The starting design is a nanobody that lays its three binding loops, the CDRs, across the strands of ribosomal protein L38e from Pyrodictium.

Target: MPVELKSKDEFVKVLERSTECRVKLGYRRVDTEEGSKRIRVLKVKARTPRYLYTIVFDNVDEGIEFVKSIKDKCKNLVVLDNELQDKI

Starting design: QVQLVESGGGSVQAGGSLRLSCAASGYTESIDFIAWFRQAPGKGDERVAVIDTYTGDTNYADSVKGRFTISQDNAKNTVYLQMNSLKPEDTALYYCASDIVSGNYWDFDNWGQGTQVTVSS

With each chain numbered sequentially, binder D32, D52, D99 and D109 form salt bridges across a basic surface made of target R22, K24, K43, K45 and R47. Binder F33 and V101 add nonpolar contacts. Every structure and binding effect here is computed rather than measured. Each mutant is made from the incumbent, the best design so far.

Problem: Is predicted binding lower or higher after W to Y at position 106 and F to A at 108?

Solution: Higher, and both edits are kept. Y106 preserves the tryptophan's contacts with target R29 and adds a hydrogen bond to target D31, plausibly explaining the gain. Position 108 stays peripheral.

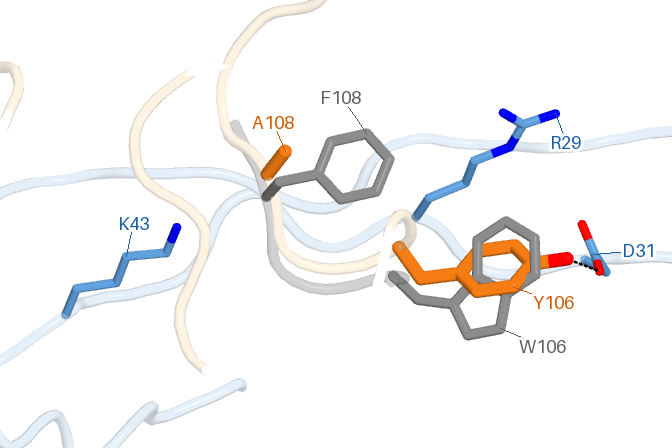
W to Y at 106 and F to A at 108 near target R29, D31 and K43, with old side chains gray, new ones orange and target residues blue. Only one of the repeated predictions is pictured each time, with dashes for its possible hydrogen bonds; a bond that most other predictions lack is treated as absent in the text.

Problem: Is modelled binding enhanced by F to L at position 33, D to E at 57, D to W at 99 and Y to F at 106?

Solution: No, greatly diminished, with no reliable placement. Tryptophan cannot reproduce D99's salt bridges to target K24, K43 and K45, and phenylalanine lacks Y106's hydroxyl. Either loss could contribute.

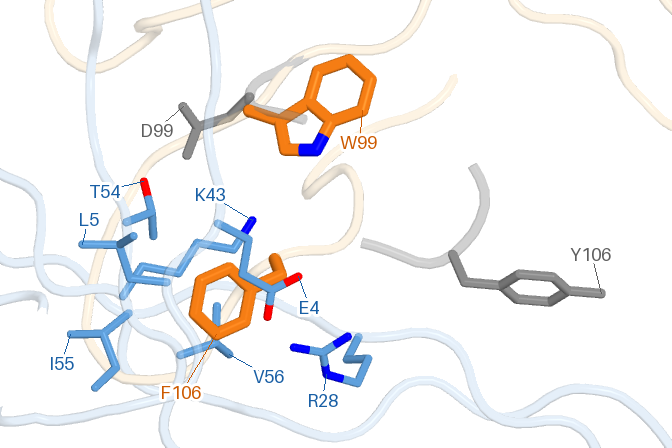
Y to F at 106 and D to W at 99, overlaid on the incumbent's pose near target R28 and K43.

Problem: How does predicted affinity compare with the incumbent's after D to Q at position 32, D to Y at 57 and A to F at 108?

Solution: It falls far short, and the pose is uncertain. Positions 57 and 108 make little contact beforehand, so the likeliest cause is neutralising D32, the partner of target R22 and K45.

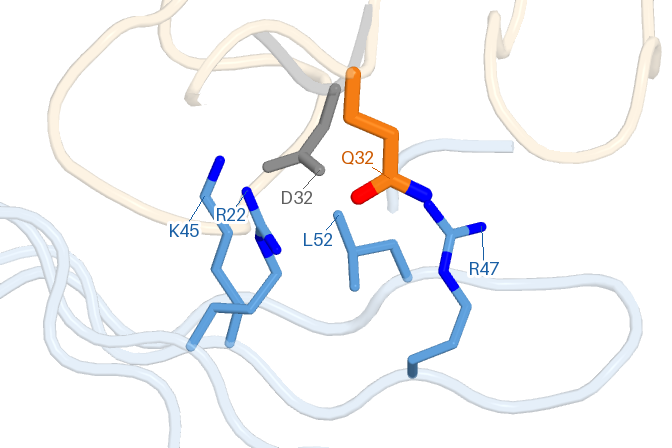
D to Q at 32, overlaid on the incumbent's pose near target R22 and K45.

Problem: Up, down or flat: where does computed binding go with D to M at position 57, D to Y at 99, D to V at 107 and D to E at 109?

Solution: Sharply down, without a dependable pose. D99, D107 and D109 all engage target K43 in the incumbent, so these edits probably dismantle a shared polar network.

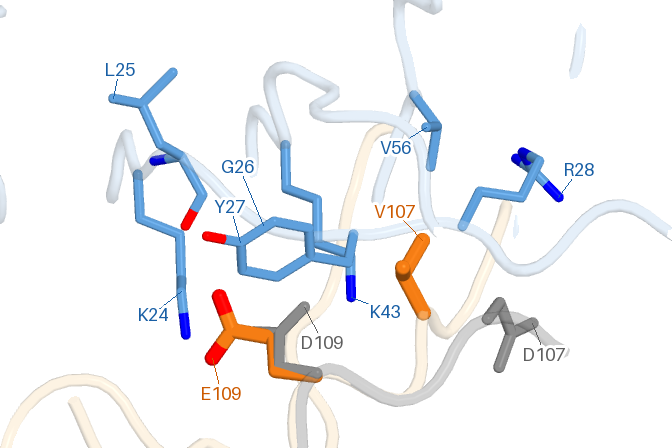
D to E at 109 and D to V at 107, overlaid on the incumbent's pose near target K24 and K43.

Problem: E to S at position 29, D to P at 32, D to A at 52 and A to G at 108 improve predicted binding. Agree or disagree?

Solution: Disagree; it is predicted to be far worse, with no clear pose. The acids pairing with target R22, K45 and R47 from positions 32 and 52 disappear, and proline may distort CDR1.

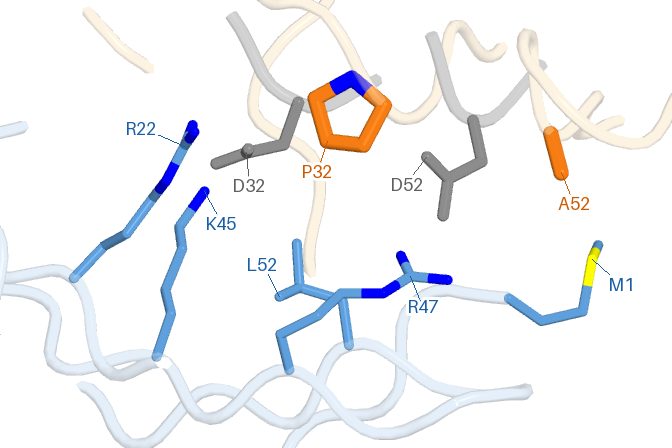
D to P at 32 and D to A at 52 near target R22, K45 and R47.

Problem: Is expected binding lower or higher after N to S at position 104 and Y to E at both 105 and 106?

Solution: Higher, and all three carry forward. E105 makes a salt bridge with target R29 where tyrosine made a hydrogen bond. That may outweigh bringing E106, which retains its backbone bond, near the like-charged target D31. Position 104 has no lasting contact.

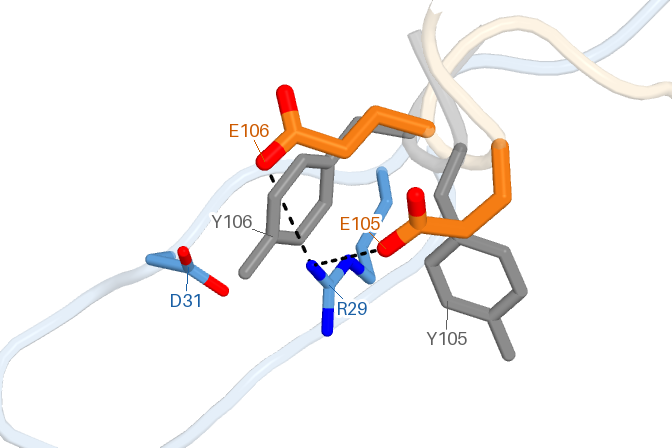
Y to E at 105 and 106 near target R29 and D31.

Problem: Do F to Y at position 33 and V to F at 101 enhance predicted binding?

Solution: No, it is much diminished. Y33 gains a hydrogen bond to target M1, but position 101 loses its backbone bonds to target V3 and E4. The larger ring may push the backbones apart.

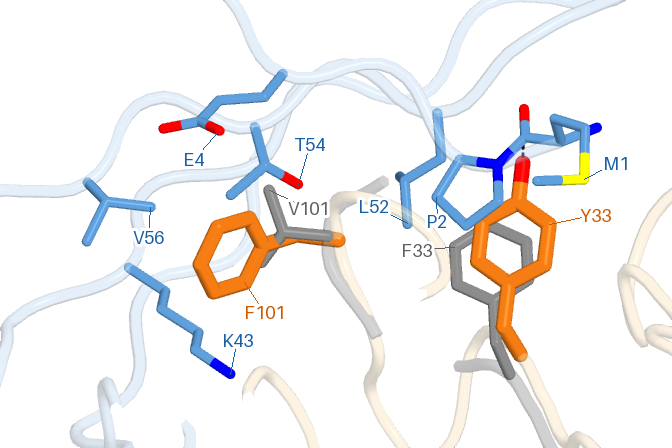
V to F at 101 and F to Y at 33 near target M1, E4 and V56.

Problem: How does modelled affinity compare after T to S at position 55, I to G at 100 and S to D at 102?

Solution: It closely matches that of the incumbent, which stays. G100 gives up packing against target P2 and D102 approaches the acidic target E4, but new bonds from E105 and E106 to target R38 may compensate.

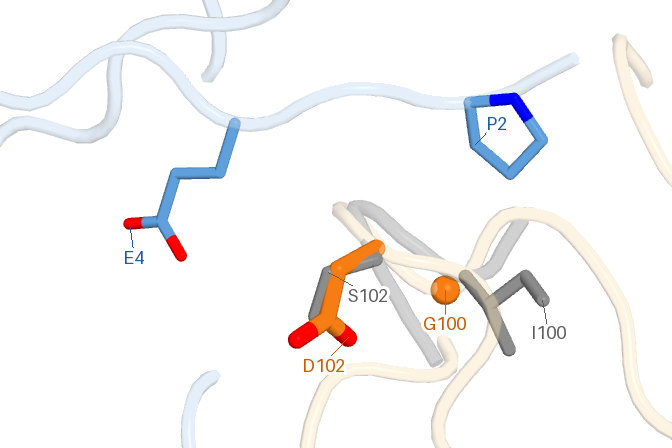
S to D at 102 and I to G at 100 near target P2 and E4.

Problem: Is predicted binding up, down or flat with Y to F at position 27, N to F at 59, V to L at 101 and S to G at 102?

Solution: Far down. L101 loses valine's backbone bonds, as phenylalanine did, suggesting limited room. F27 also forfeits a hydrogen bond to target L80, although F59 gains contact with target M1.

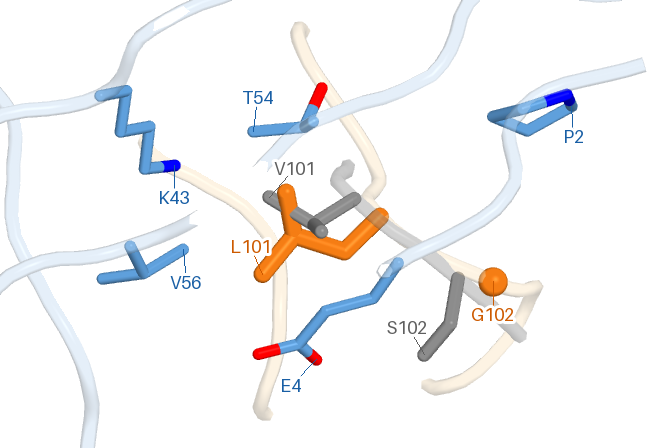
V to L at 101 and S to G at 102 near target E4, T54 and V56.

Problem: Y to G at position 27, D to E at 52, V to F at 101 and D to I at 109 improve computed binding. Agree or disagree?

Solution: Disagree; the mutant fares far worse and cannot be reliably placed. Isoleucine cannot pair with target K24 and K43 as D109 does, and bulk at 101 is again suspect.

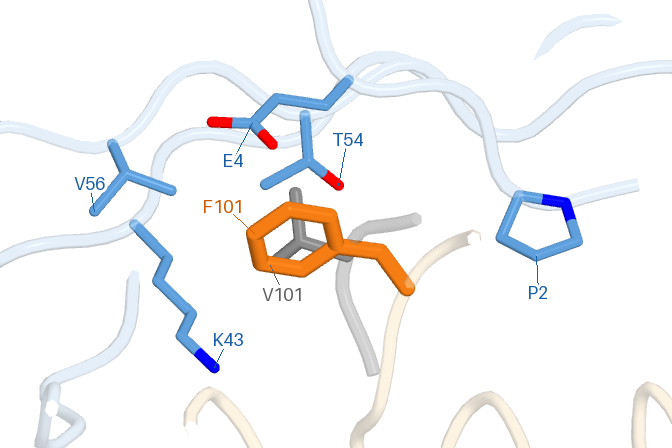
V to F at 101 near target E4, K43, T54 and V56.

Problem: Is modelled binding lower or higher after F to L at position 33, D to P at 52, D to E at 99 and N to R at 110?

Solution: Much lower, with the pose unresolved. Proline removes the acid facing target R47, while R110 might repel target R38. E99 keeps its charge but may be too long.

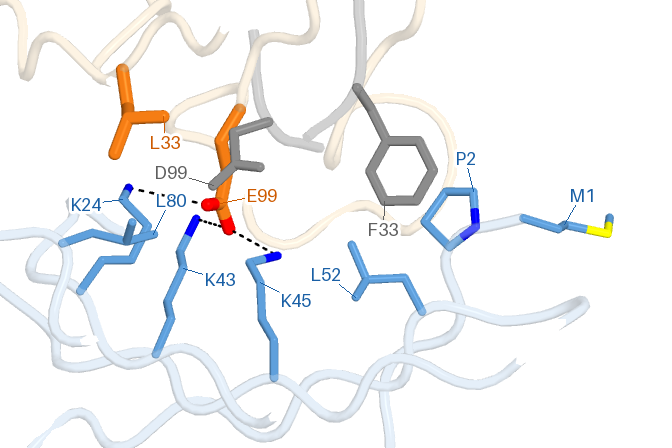
D to E at 99 and F to L at 33 near target P2, K24 and K45.

Problem: Is predicted binding enhanced by Y to S at position 54 and D to N at 99?

Solution: No, severely diminished. Asparagine resembles aspartate in size yet loses the salt bridges to target K24 and K45, suggesting that charge matters. S54 also surrenders the ring's contact with target R47.

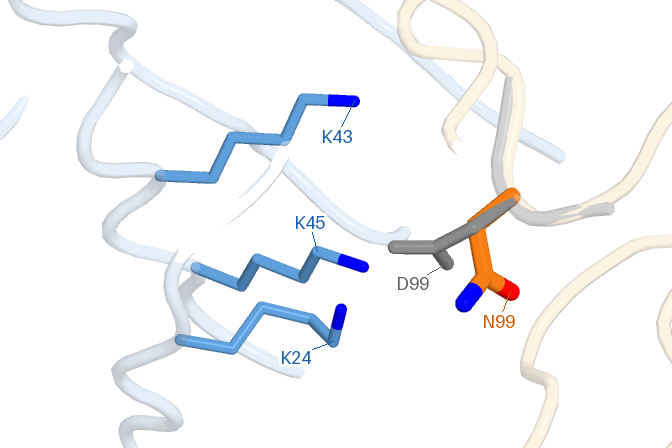
D to N at 99 near target K24, K43 and K45.

Problem: How does expected affinity compare after E to Y at position 29, T to S at 55, I to G at 100 and S to D at 102?

Solution: The mutant outperforms the incumbent and replaces it. The latter three edits were neutral together, which points to Y29 in this setting. It trades a backbone bond to target R22 for contact with the nonpolar target L80, taking over from binder Y27. The backbone of G100 now bonds to target K45.

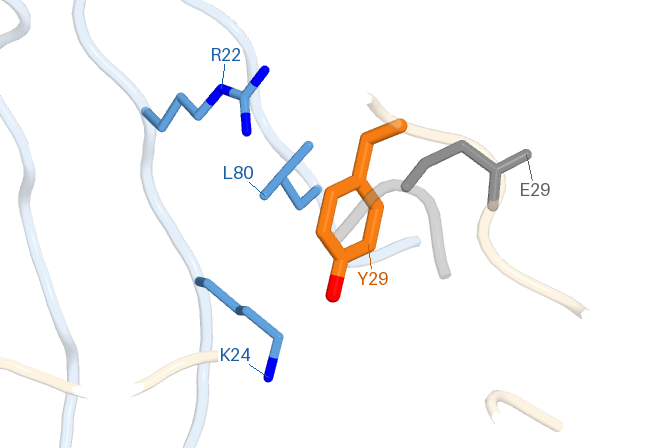
E to Y at 29 near target R22, K24 and L80.

Problem: Up, down or flat: how does computed binding respond to F to G at position 33 and D to N at both 52 and 99?

Solution: Steeply down, with no trustworthy pose. Glycine removes the ring lying against target P2 and L52, and the amides probably weaken attraction to the basic surface, including target R47.

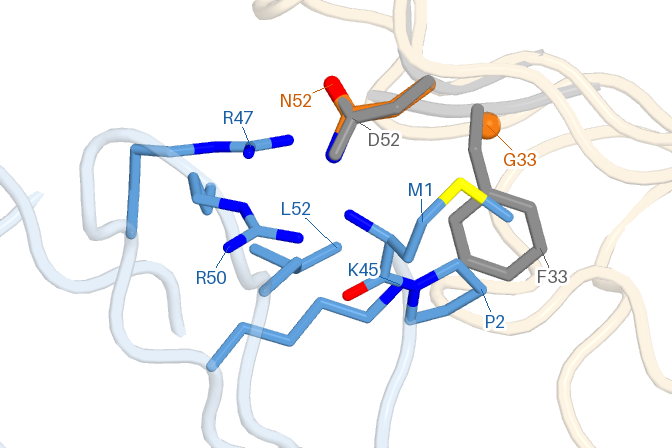
D to N at 52 and F to G at 33, overlaid on the incumbent's pose near target P2, R47 and L52.

Problem: Y to S at position 29, S to T at 55 and E to I at 106 strengthen predicted binding. Agree or disagree?

Solution: Disagree; the prediction is far worse. I106 maintains the contacts with target R29, so S29 losing target L80 is a likelier cause, even though binder Y27 returns to that leucine.

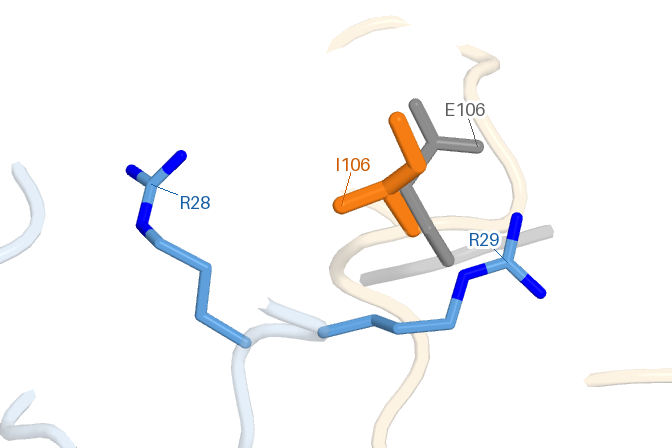
E to I at 106 near target R28 and R29.

Problem: Is predicted binding lower or higher after Y to E at position 29, D to R at 57 and E to Y at 105?

Solution: Lower. Position 29 leaves target L80, and 105 loses its salt bridge to target R29. R57 exchanges contact with target M1 for a hydrogen bond to target P49, but sits beside the positive target R50. Each edit may contribute.

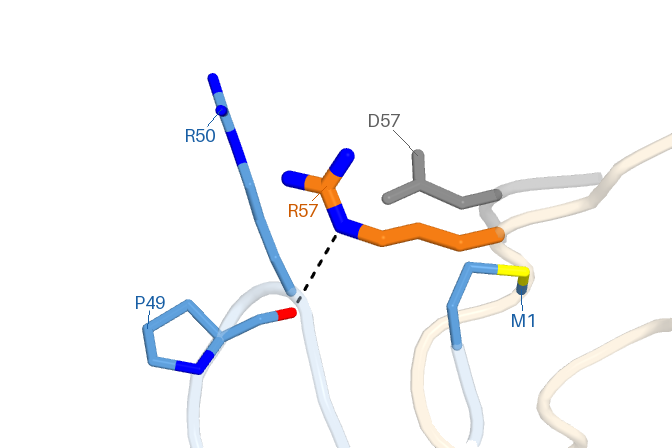
D to R at 57 near target M1, P49 and R50.

Problem: Is modelled binding enhanced by Y to P at position 29, S to T at 55, G to M at 100 and D to G at 102?

Solution: No, greatly diminished. P29 lacks the contact with target L80, and M100 loses the backbone bond to target K45. Removing the like charge near target E4 apparently cannot offset this.

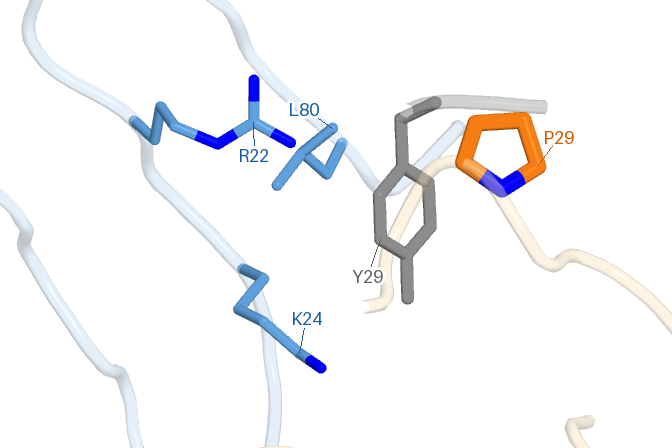
Y to P at 29 near target R22, K24 and L80.

Problem: How does computed affinity compare after S to R at position 55 and D to P at 109?

Solution: It falls far short of the incumbent's, and no convincing pose emerges. Proline cannot supply D109's salt bridges to target K24 and K43, and R55 may be repelled by target R50.

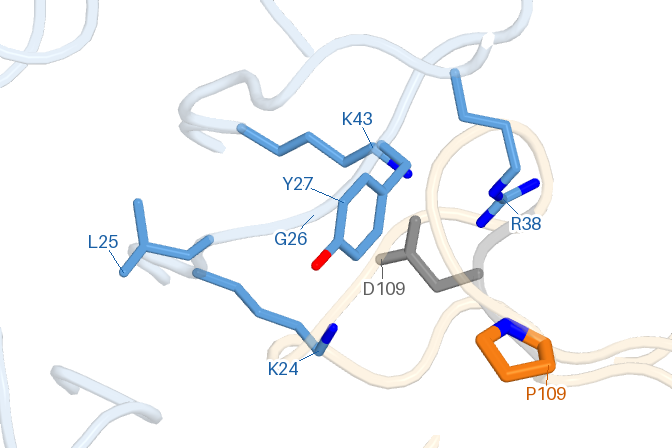
D to P at 109, overlaid on the incumbent's pose near target K24, Y27 and K43.

The best design overall carries Y29, S55, G100, D102, S104, E105, E106 and A108. It has a confidently modelled interface and is predicted to bind far better than the start.

Final design: QVQLVESGGGSVQAGGSLRLSCAASGYTYSIDFIAWFRQAPGKGDERVAVIDTYSGDTNYADSVKGRFTISQDNAKNTVYLQMNSLKPEDTALYYCASDGVDGSEEDADNWGQGTQVTVSS

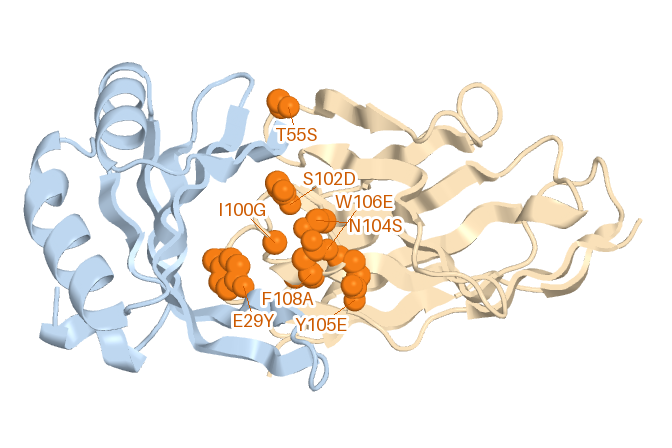
The final complex, with the target pale blue, the binder pale orange and side chains differing from the start as orange spheres.

The predictions favor an acidic binder for this basic surface: aspartates at 32, 52, 99 and 109 facing target K45, R47, K24 and K43, and glutamate at 105 for target R29. They also favor aromatic rings, with Y29 against target L80, F33 against target P2 and L52, and Y54 against target R47, plus a compact valine at 101 beside target T54 and V56. Position 106 holds target R29 through its backbone with varied side chains.

The predictions disfavor replacing those aspartates, even with glutamate, enlarging 101, removing Y29, or placing arginine beside the target's arginines. Because every mutant combines edits, these individual preferences remain inferences.